# Fitting a helical minibinder to the ribonuclease VapC

The binding site on VapC, a ribonuclease from Actinomycetes, poses a problem of mixed chemistry. Its helices expose leucine, valine, alanine and tryptophan, with acidic side chains and a histidine-bearing loop close by. A binder has to cover the nonpolar surface while accommodating these polar neighbors.

The target sequence is: MSALIDSSVWIAHLRAPHPGLAPSLEGVQQRYGRLVTCEPVAMELLAGARGAEIAVVEALVDGLGQLPLEPLVDFRIAASLYRDAKHAGHTVRSLVDCLIAAVALRHDATVVHRDRDFEMLALVSPLRVERCD

The starting design, a 79-residue minibinder, is: MKTELEYLKEVLEDAKKADPTDREELKDALVVVAVAQKNDPMLPIKLMGMFAPNLSKEEKEEFKKIIISGLEKAIKEAE

A model of the two together, with the target as the first chain:
């Protein structure tokens, strides 16, 4: 079983003092066996990286397992997740988060996150989520 | 022409001399170790904390130790 680490976790690690984050991710790796990424997460992280961060982020993405995007399937699932959340009274801020959730659902992965969008998506789908403090 | 092993050893010696409170002195070593140890993703994860603002002197010294340890591991793997 894989843990798909959302960009919100990586961005928190880059930008805020958070002495427990690396130990928390080590614990996630031990419980799930493997930390994974996907192209939408990598895109968000690389777009925000600067200077020496870029090379470190590239090394991270290269070293993590990849959950492949299936465009004709995943974008349609993402659209459905967005509509289902809206119908249930939840406004998801990011369609990219819906796409990440779609990838996680299709690969039976848990989304590890610091973004309320994933909690809302879990209310309207079988998506498994875990908040990383 | 330097081998990968000779280059890693040179970077290690430079990192040992670096002042940990001056992030620019460790910048090249940071990149080298992140790339050399990318198959251990916990190492790049730990190194990302080095970019955080307002690190204490103790935290900066710990990051230097992490960089040195990672380079020593990469050297051992290349031998």
């Amino acid at each position: 079983m894989s843990a798909l680490i959302d960009s919100s976790v990586w961005i928190a690690h880059l930008r805020a003092p958070h002495p427990g984050l690396a130990p928390s991710l080590e614990g996630v790796q031990q419980r799930y066996g493997r930390l994974v990424t996907c192209e939408p997460v990598a895109m968000e992280l690389l777009a925000g990286a600067r200077g020496a961060e870029i090379a470190v982020v590239e090394a991270l993405v290269d070293g993590l397992g990849q959950l492949p995007l299936e465009p004709l399937v995943d974008f349609r699932i993402a659209a459905s997740l967005y509509r289902d959340a809206k119908h249930a009274g939840h406004t998801v801020r990011s369609l990219v988060d819906c796409l990440i959730a779609a990838v996680a659902l299709r690969h039976d992965a848990t989304v590890v996150h610091r973004d309320r969008d994933f909690e809302m998506l879990a209310l309207v789908s079988p998506l498994r989520v875990e908040r990383c403090d | 022409m330097k081998t990968e092993l000779e280059y890693l050893k040179e970077v290690l010696e430079d990192a040992k001399k670096a002042d940990p409170t001056d992030r620019e002195e460790l910048k090249d070593a940071l990149v080298v170790v992140a790339v050399a140890q990318k198959n251990d993703p916990m190492l790049p994860i730990k190194l990302m904390g080095m970019f955080a603002p307002n690190l204490s002197k103790e935290e900066k010294e710990e990051f230097k130790k992490i960089i040195i340890s990672g380079l020593e591991k990469a050297i051992k793997e290349a031998e």

All structures and binding outcomes described here are computed, and none is measured. Each mutant is built from and compared with the working design, the best one so far. Mutations are always in the binder.

At the start, the binder's helix 2 lies along the target's A52, A55 and V56. Helix 3 covers the target's W10, H13, L14 and L60, with the backbone of binder I45 hydrogen-bonded to that histidine.

## Along helix 3

F51S is disfavored by the calculation. In helix 3, the ring of F51 spans the target's L14, A52, E53 and V56, whereas serine reaches only E53. Helix 3 picks up contacts with target L21, but the binder's V31, A34 and K38 lose theirs. The ring probably both covers nonpolar surface and helps seat the neighboring helix.

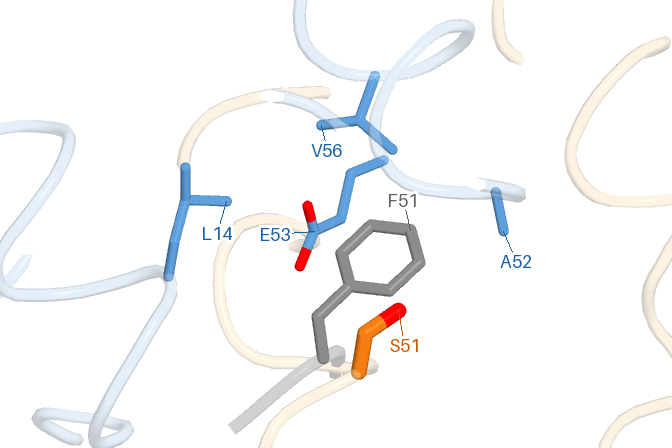
F51S beside target L14, A52, E53 and V56, with the old side chain in gray, the new one in orange and target residues in blue. Only one of the repeated predictions is pictured each time, with dashes for its possible hydrogen bonds; the text counts only contacts that most of the models share.

A34N/F51E is far less likely to bind, by the model. A34 in helix 2 and F51 both rest on target V56, and with polar replacements the model finds no reliable placement for the binder. A glutamate near target E53 could be repelled, although the two mutations cannot be judged separately.

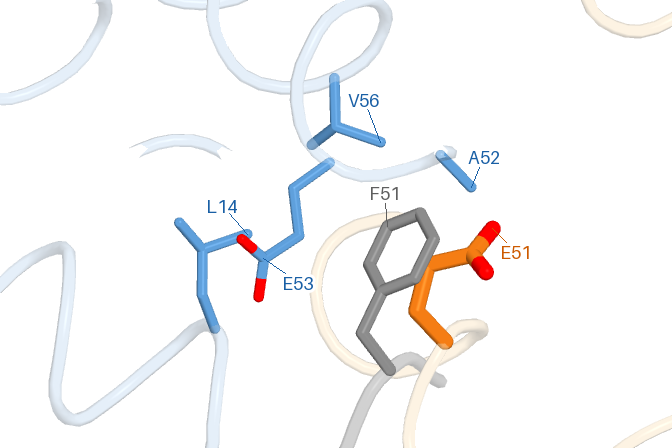
The F51E mutation with target L14, A52, E53 and V56.

The calculation strongly disfavors M42E. This helix 3 methionine lies against the target's E26 and Q29, and the mutant has no dependable docked structure. A plausible cause is that a neutral chain gives way to a negative charge beside the already acidic E26.

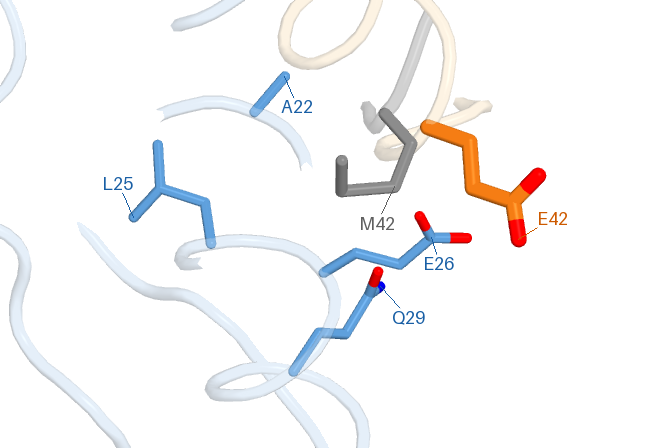
M42E laid onto the earlier design's pose, with target A22, L25, E26 and Q29.

With P44Y, the model rates binding as less likely. The proline in helix 3 touches target L60, but the tyrosine mutant's position is too uncertain to assign contacts. Its long, rigid side chain may not fit the space between the proteins.

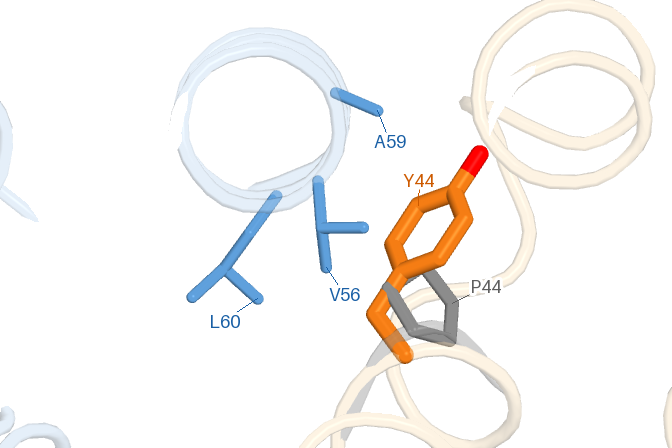
P44Y near target V56, A59 and L60.

K38Y/F51V is heavily disfavored by the calculation. The parent's K38, in the loop before helix 3, touches target A59, while F51 bridges target L14 and V56. The mutant cannot be placed with confidence. Valine may be too short to replace the ring, but the tyrosine could also be responsible. The starting sequence remains the working design.

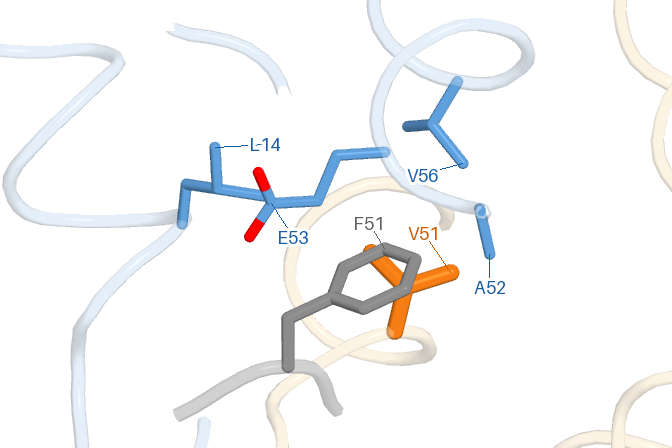
The F51V mutation with target L14, A52, E53 and V56.

## The flanking loops and the edges of the site

A52S is more likely to bind, by the model, and becomes the working design. The binder's A52, in the loop after helix 3, only grazes target L14. Serine hydrogen-bonds to the backbone of target A16 and H18 and packs against P17 and H18. The binder's L55, E59 and F63 also reach that histidine, though M48 loses target W10. A small polar group seems suited to a loop whose backbone offers hydrogen-bonding partners.

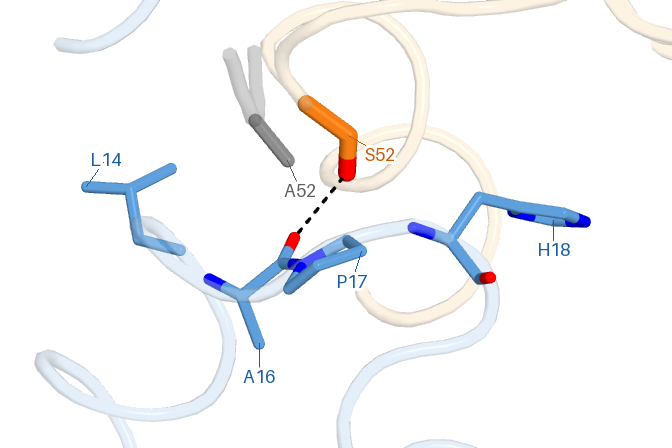
A52S beside target L14, A16, P17 and H18.

The calculation favors V35K/P44I, and both mutations join the working design. Position 35, in helix 2, stays marginal, trading a glancing contact with target A59 for one with A55. Isoleucine keeps proline's contact with target L60. Elsewhere, binder K38 forms a salt bridge with target D62, V31 reaches target A52, and M48 regains target W10, while S52 loses its hydrogen bonds and its packing on target H18. The binder may be better seated overall, but neither mutation can be credited alone.

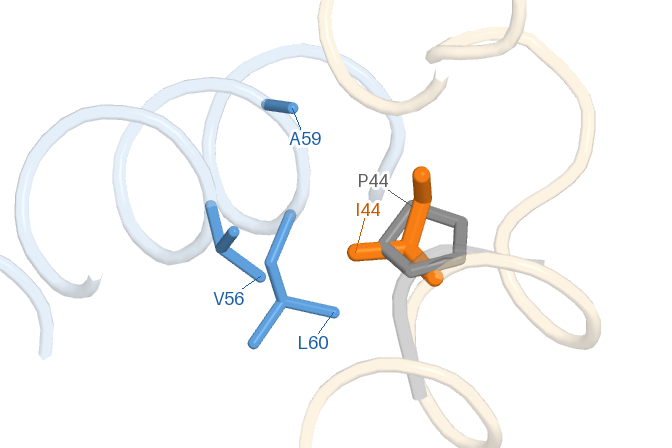
The P44I mutation with target V56, A59 and L60.

M42F leaves the predicted likelihood of binding about level, so methionine stays. Phenylalanine preserves the contacts with target E26 and Q29 and extends to A22, L25 and L35. Touching more surface brings no evident benefit here. Taken with M42E, this suggests that the position accepts different uncharged, nonpolar shapes more readily than an acid.

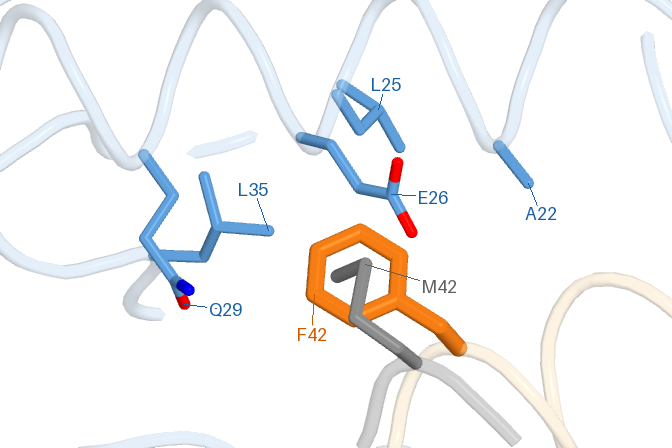
M42F among target A22, L25, E26, Q29 and L35.

By the model, G49I is much less likely to bind. The helix 3 glycine scarcely meets target H13. Isoleucine packs against target H13, L21 and A22 and forms a backbone hydrogen bond to H13. However, binder I45 loses its own bond to that histidine, M48 loses contact with it, and P41 leaves target L64. The added bulk probably disturbs the close approach that glycine permits.

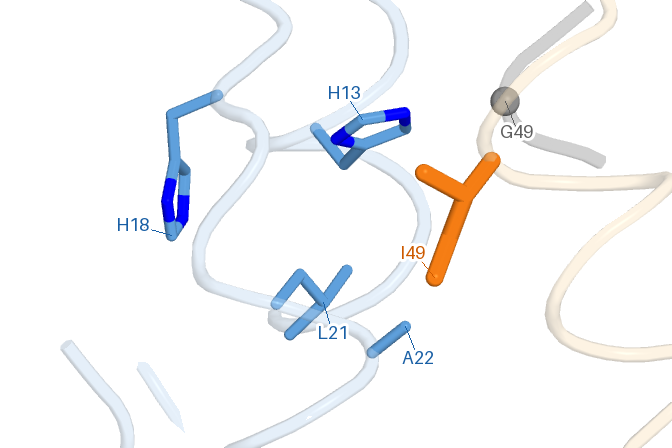
G49I with target H13, H18, L21 and A22.

S52D is neither favored nor disfavored by the calculation and is not kept. Aspartate touches target P17 just as serine does, while binder V31 loses target A52. This loop position apparently tolerates a negative charge, perhaps because it remains open to water.

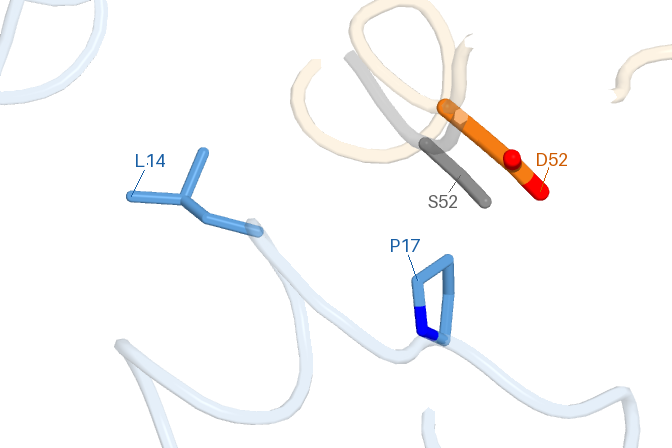
S52D near target L14 and P17.

## Helix 2 and the target's V56 helix

L30F is strongly disfavored by the calculation. Both leucine and phenylalanine in this helix 2 position touch target V56, so the larger ring finds no new partner. Binder S52 recovers contacts with the target's loop, but the K38 salt bridge and the contact between M48 and target W10 disappear. The ring may be nudging the binder out of register.

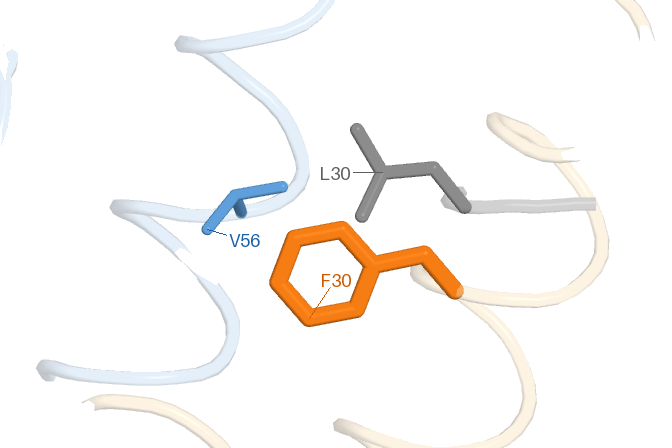
L30F against target V56.

The model makes A34E far less likely to bind. Alanine sits against target V56, and glutamate extends to A59 as well. Meanwhile binder V31 loses target A52 and A55, and K38 loses target A59. A long, charged side chain probably suits this close, nonpolar junction poorly.

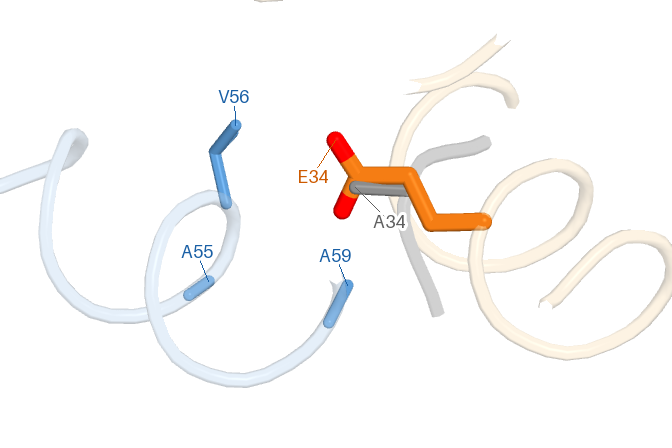
A34E beside target A55, V56 and A59.

A34F, too, is heavily disfavored by the calculation. The ring touches target A55, V56 and A59, where alanine meets only V56. Around it, binder L30 loses target V56, V31 loses target A52, and K38 loses target A59. Since both an acid and a hydrophobic ring fare badly, size is the likely shared problem, with either one wedging the helices apart.

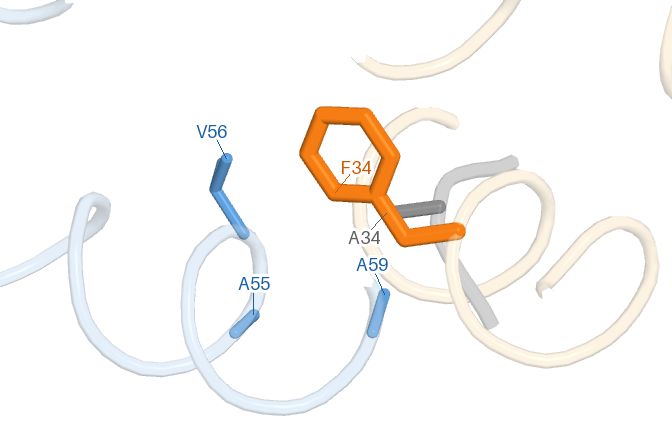
A34F beside target A55, V56 and A59.

For K38F/S52D, the modelled prospect of binding is essentially unchanged, and the working design stands. Phenylalanine keeps lysine's contact with target A59 and packs against D62 in place of the salt bridge. Aspartate, like serine, touches target P17. Because S52D alone is also neutral, the salt bridge appears replaceable, at least by a ring covering similar surface.

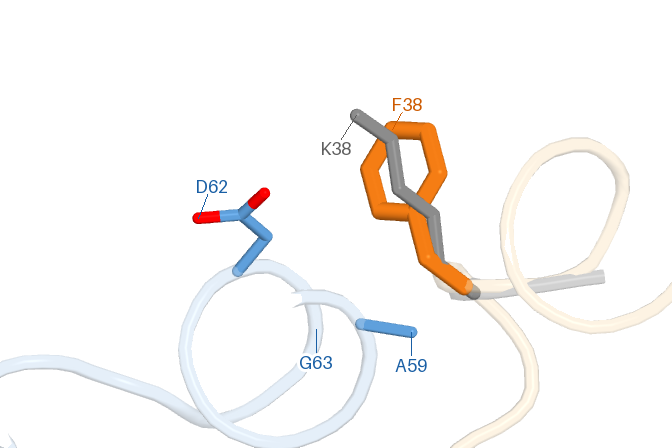
The K38F mutation with target A59, D62 and G63.

K27S/A34F is much less likely to bind, by the model. In helix 2, serine gives up the hold that K27 has on target A52. F34 reaches target V56 and A59, but binder L30 and V31 again lose contacts and the K38 salt bridge breaks. Extra contacts between S52 and the target's loop do not compensate. A34F alone already carries a large penalty, so this says little about position 27.

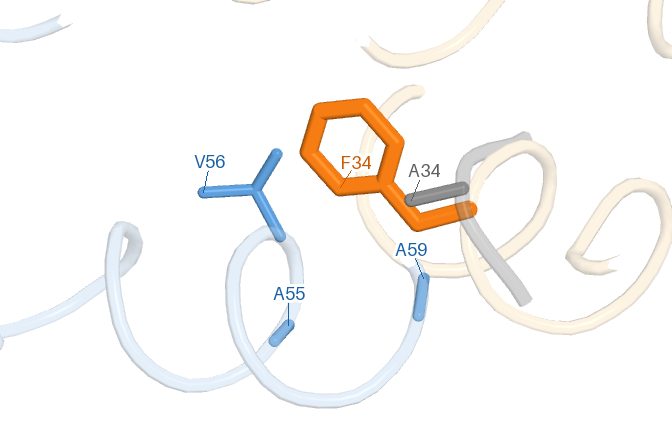
The A34F mutation of K27S/A34F, with target A55, V56 and A59.

## Across the two binding helices

The calculation disfavors M48E. From helix 3, methionine reaches the target's W10, H13, L14 and L60, whereas glutamate keeps only L14. Binder F51 loses target L14 and the K38 salt bridge goes, although the binder's loop gains hydrogen bonds to target A16 and P17. A flexible, nonpolar chain probably suits this pocket better than a carboxylate, which is costly to remove from water.

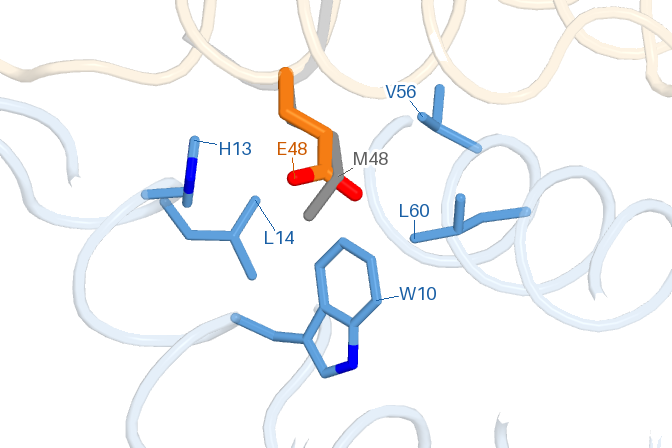
M48E among target W10, H13, L14, V56 and L60.

S52T makes no appreciable difference to the predicted chance of binding, so serine is retained. Threonine keeps a hydroxyl and the same contact with target P17. Together with aspartate, it suggests that this loop position accepts several small polar side chains.

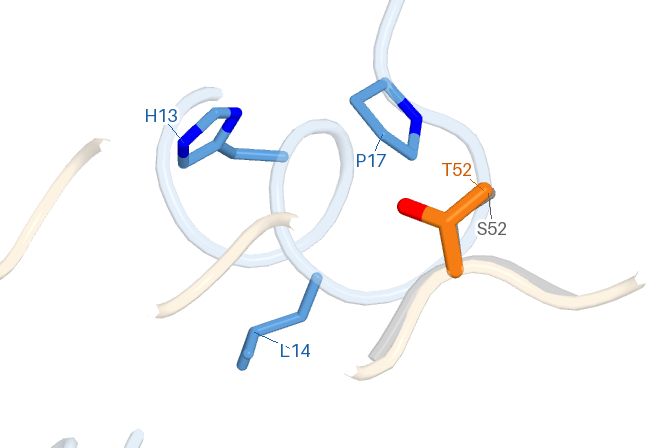
S52T near target H13, L14 and P17.

Binding becomes far less likely in the model with A34F/M42Q. F34 adds target A59 to alanine's contact with V56, while Q42 keeps target E26 but loses Q29. The whole binder shifts, making more contact with the target's loop as V31 loses target A52 and K38 loses target A59 and D62. Bulk at position 34 could account for the outcome, leaving the effect of glutamine unresolved.

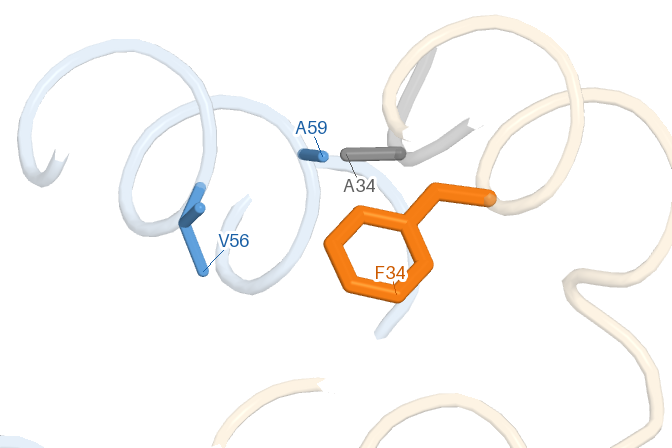
The A34F mutation of A34F/M42Q, with target V56 and A59.

D28K is favored by the calculation and enters the working design. Neither aspartate nor lysine at this helix 2 position makes a lasting contact with the target. Farther away, binder S52 regains its hydrogen bond to the backbone of target A16, and binder E59 in helix 4 forms one with target H18. Local contacts do not explain the gain. The charge reversal might suit the site's acidic residues, or it might alter the binder's own helix packing.

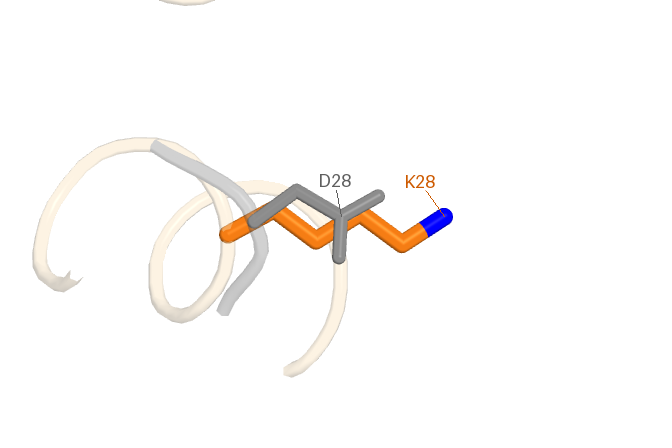
D28K, with no target residue close enough to be drawn.

## The assembled interface

The best design overall carries D28K/V35K/P44I/A52S. The calculation favors it by a wide margin over the start and predicts its interface with confidence.

Its sequence is: MKTELEYLKEVLEDAKKADPTDREELKKALVVVAKAQKNDPMLIIKLMGMFSPNLSKEEKEEFKKIIISGLEKAIKEAE

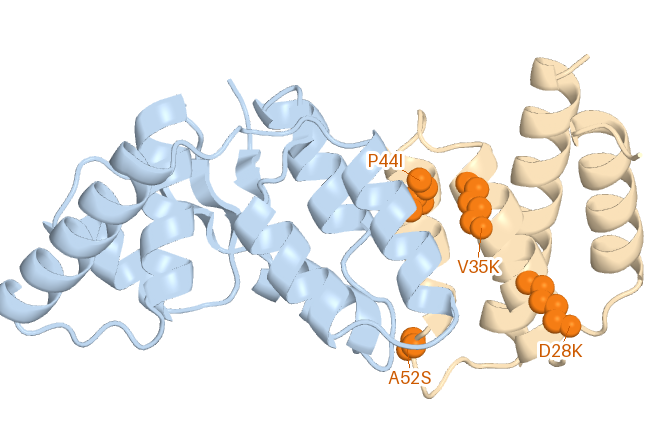
The whole final complex, with the target in pale blue, the binder in pale orange and the side chains that differ from the start as orange spheres.

The predictions favor a nonpolar center carried by helix 3. Flexible M48 covers the target's W10, H13, L14 and L60, and aromatic F51 spans target L14 and V56. I45 packs beside them and bonds to target H13 through its backbone, although it is never varied. Position 44 accommodates isoleucine against target A59 and L60, and position 42 takes methionine or phenylalanine beside target E26.

Where the helices approach closely, the model prefers modest size: leucine at binder position 30, alanine at 34 and glycine at 49. At the edge, it favors a small polar residue at 52 facing the target's loop, accepts lysine or phenylalanine at 38, and prefers lysine to aspartate at 28.

The calculation argues against acids at binder positions 34, 42 and 48, against shrinking F51, and against rings at 30, 34 and 44 or added bulk at 49. Extra contacts from one side chain bring no predicted benefit when they displace its neighbors from the target.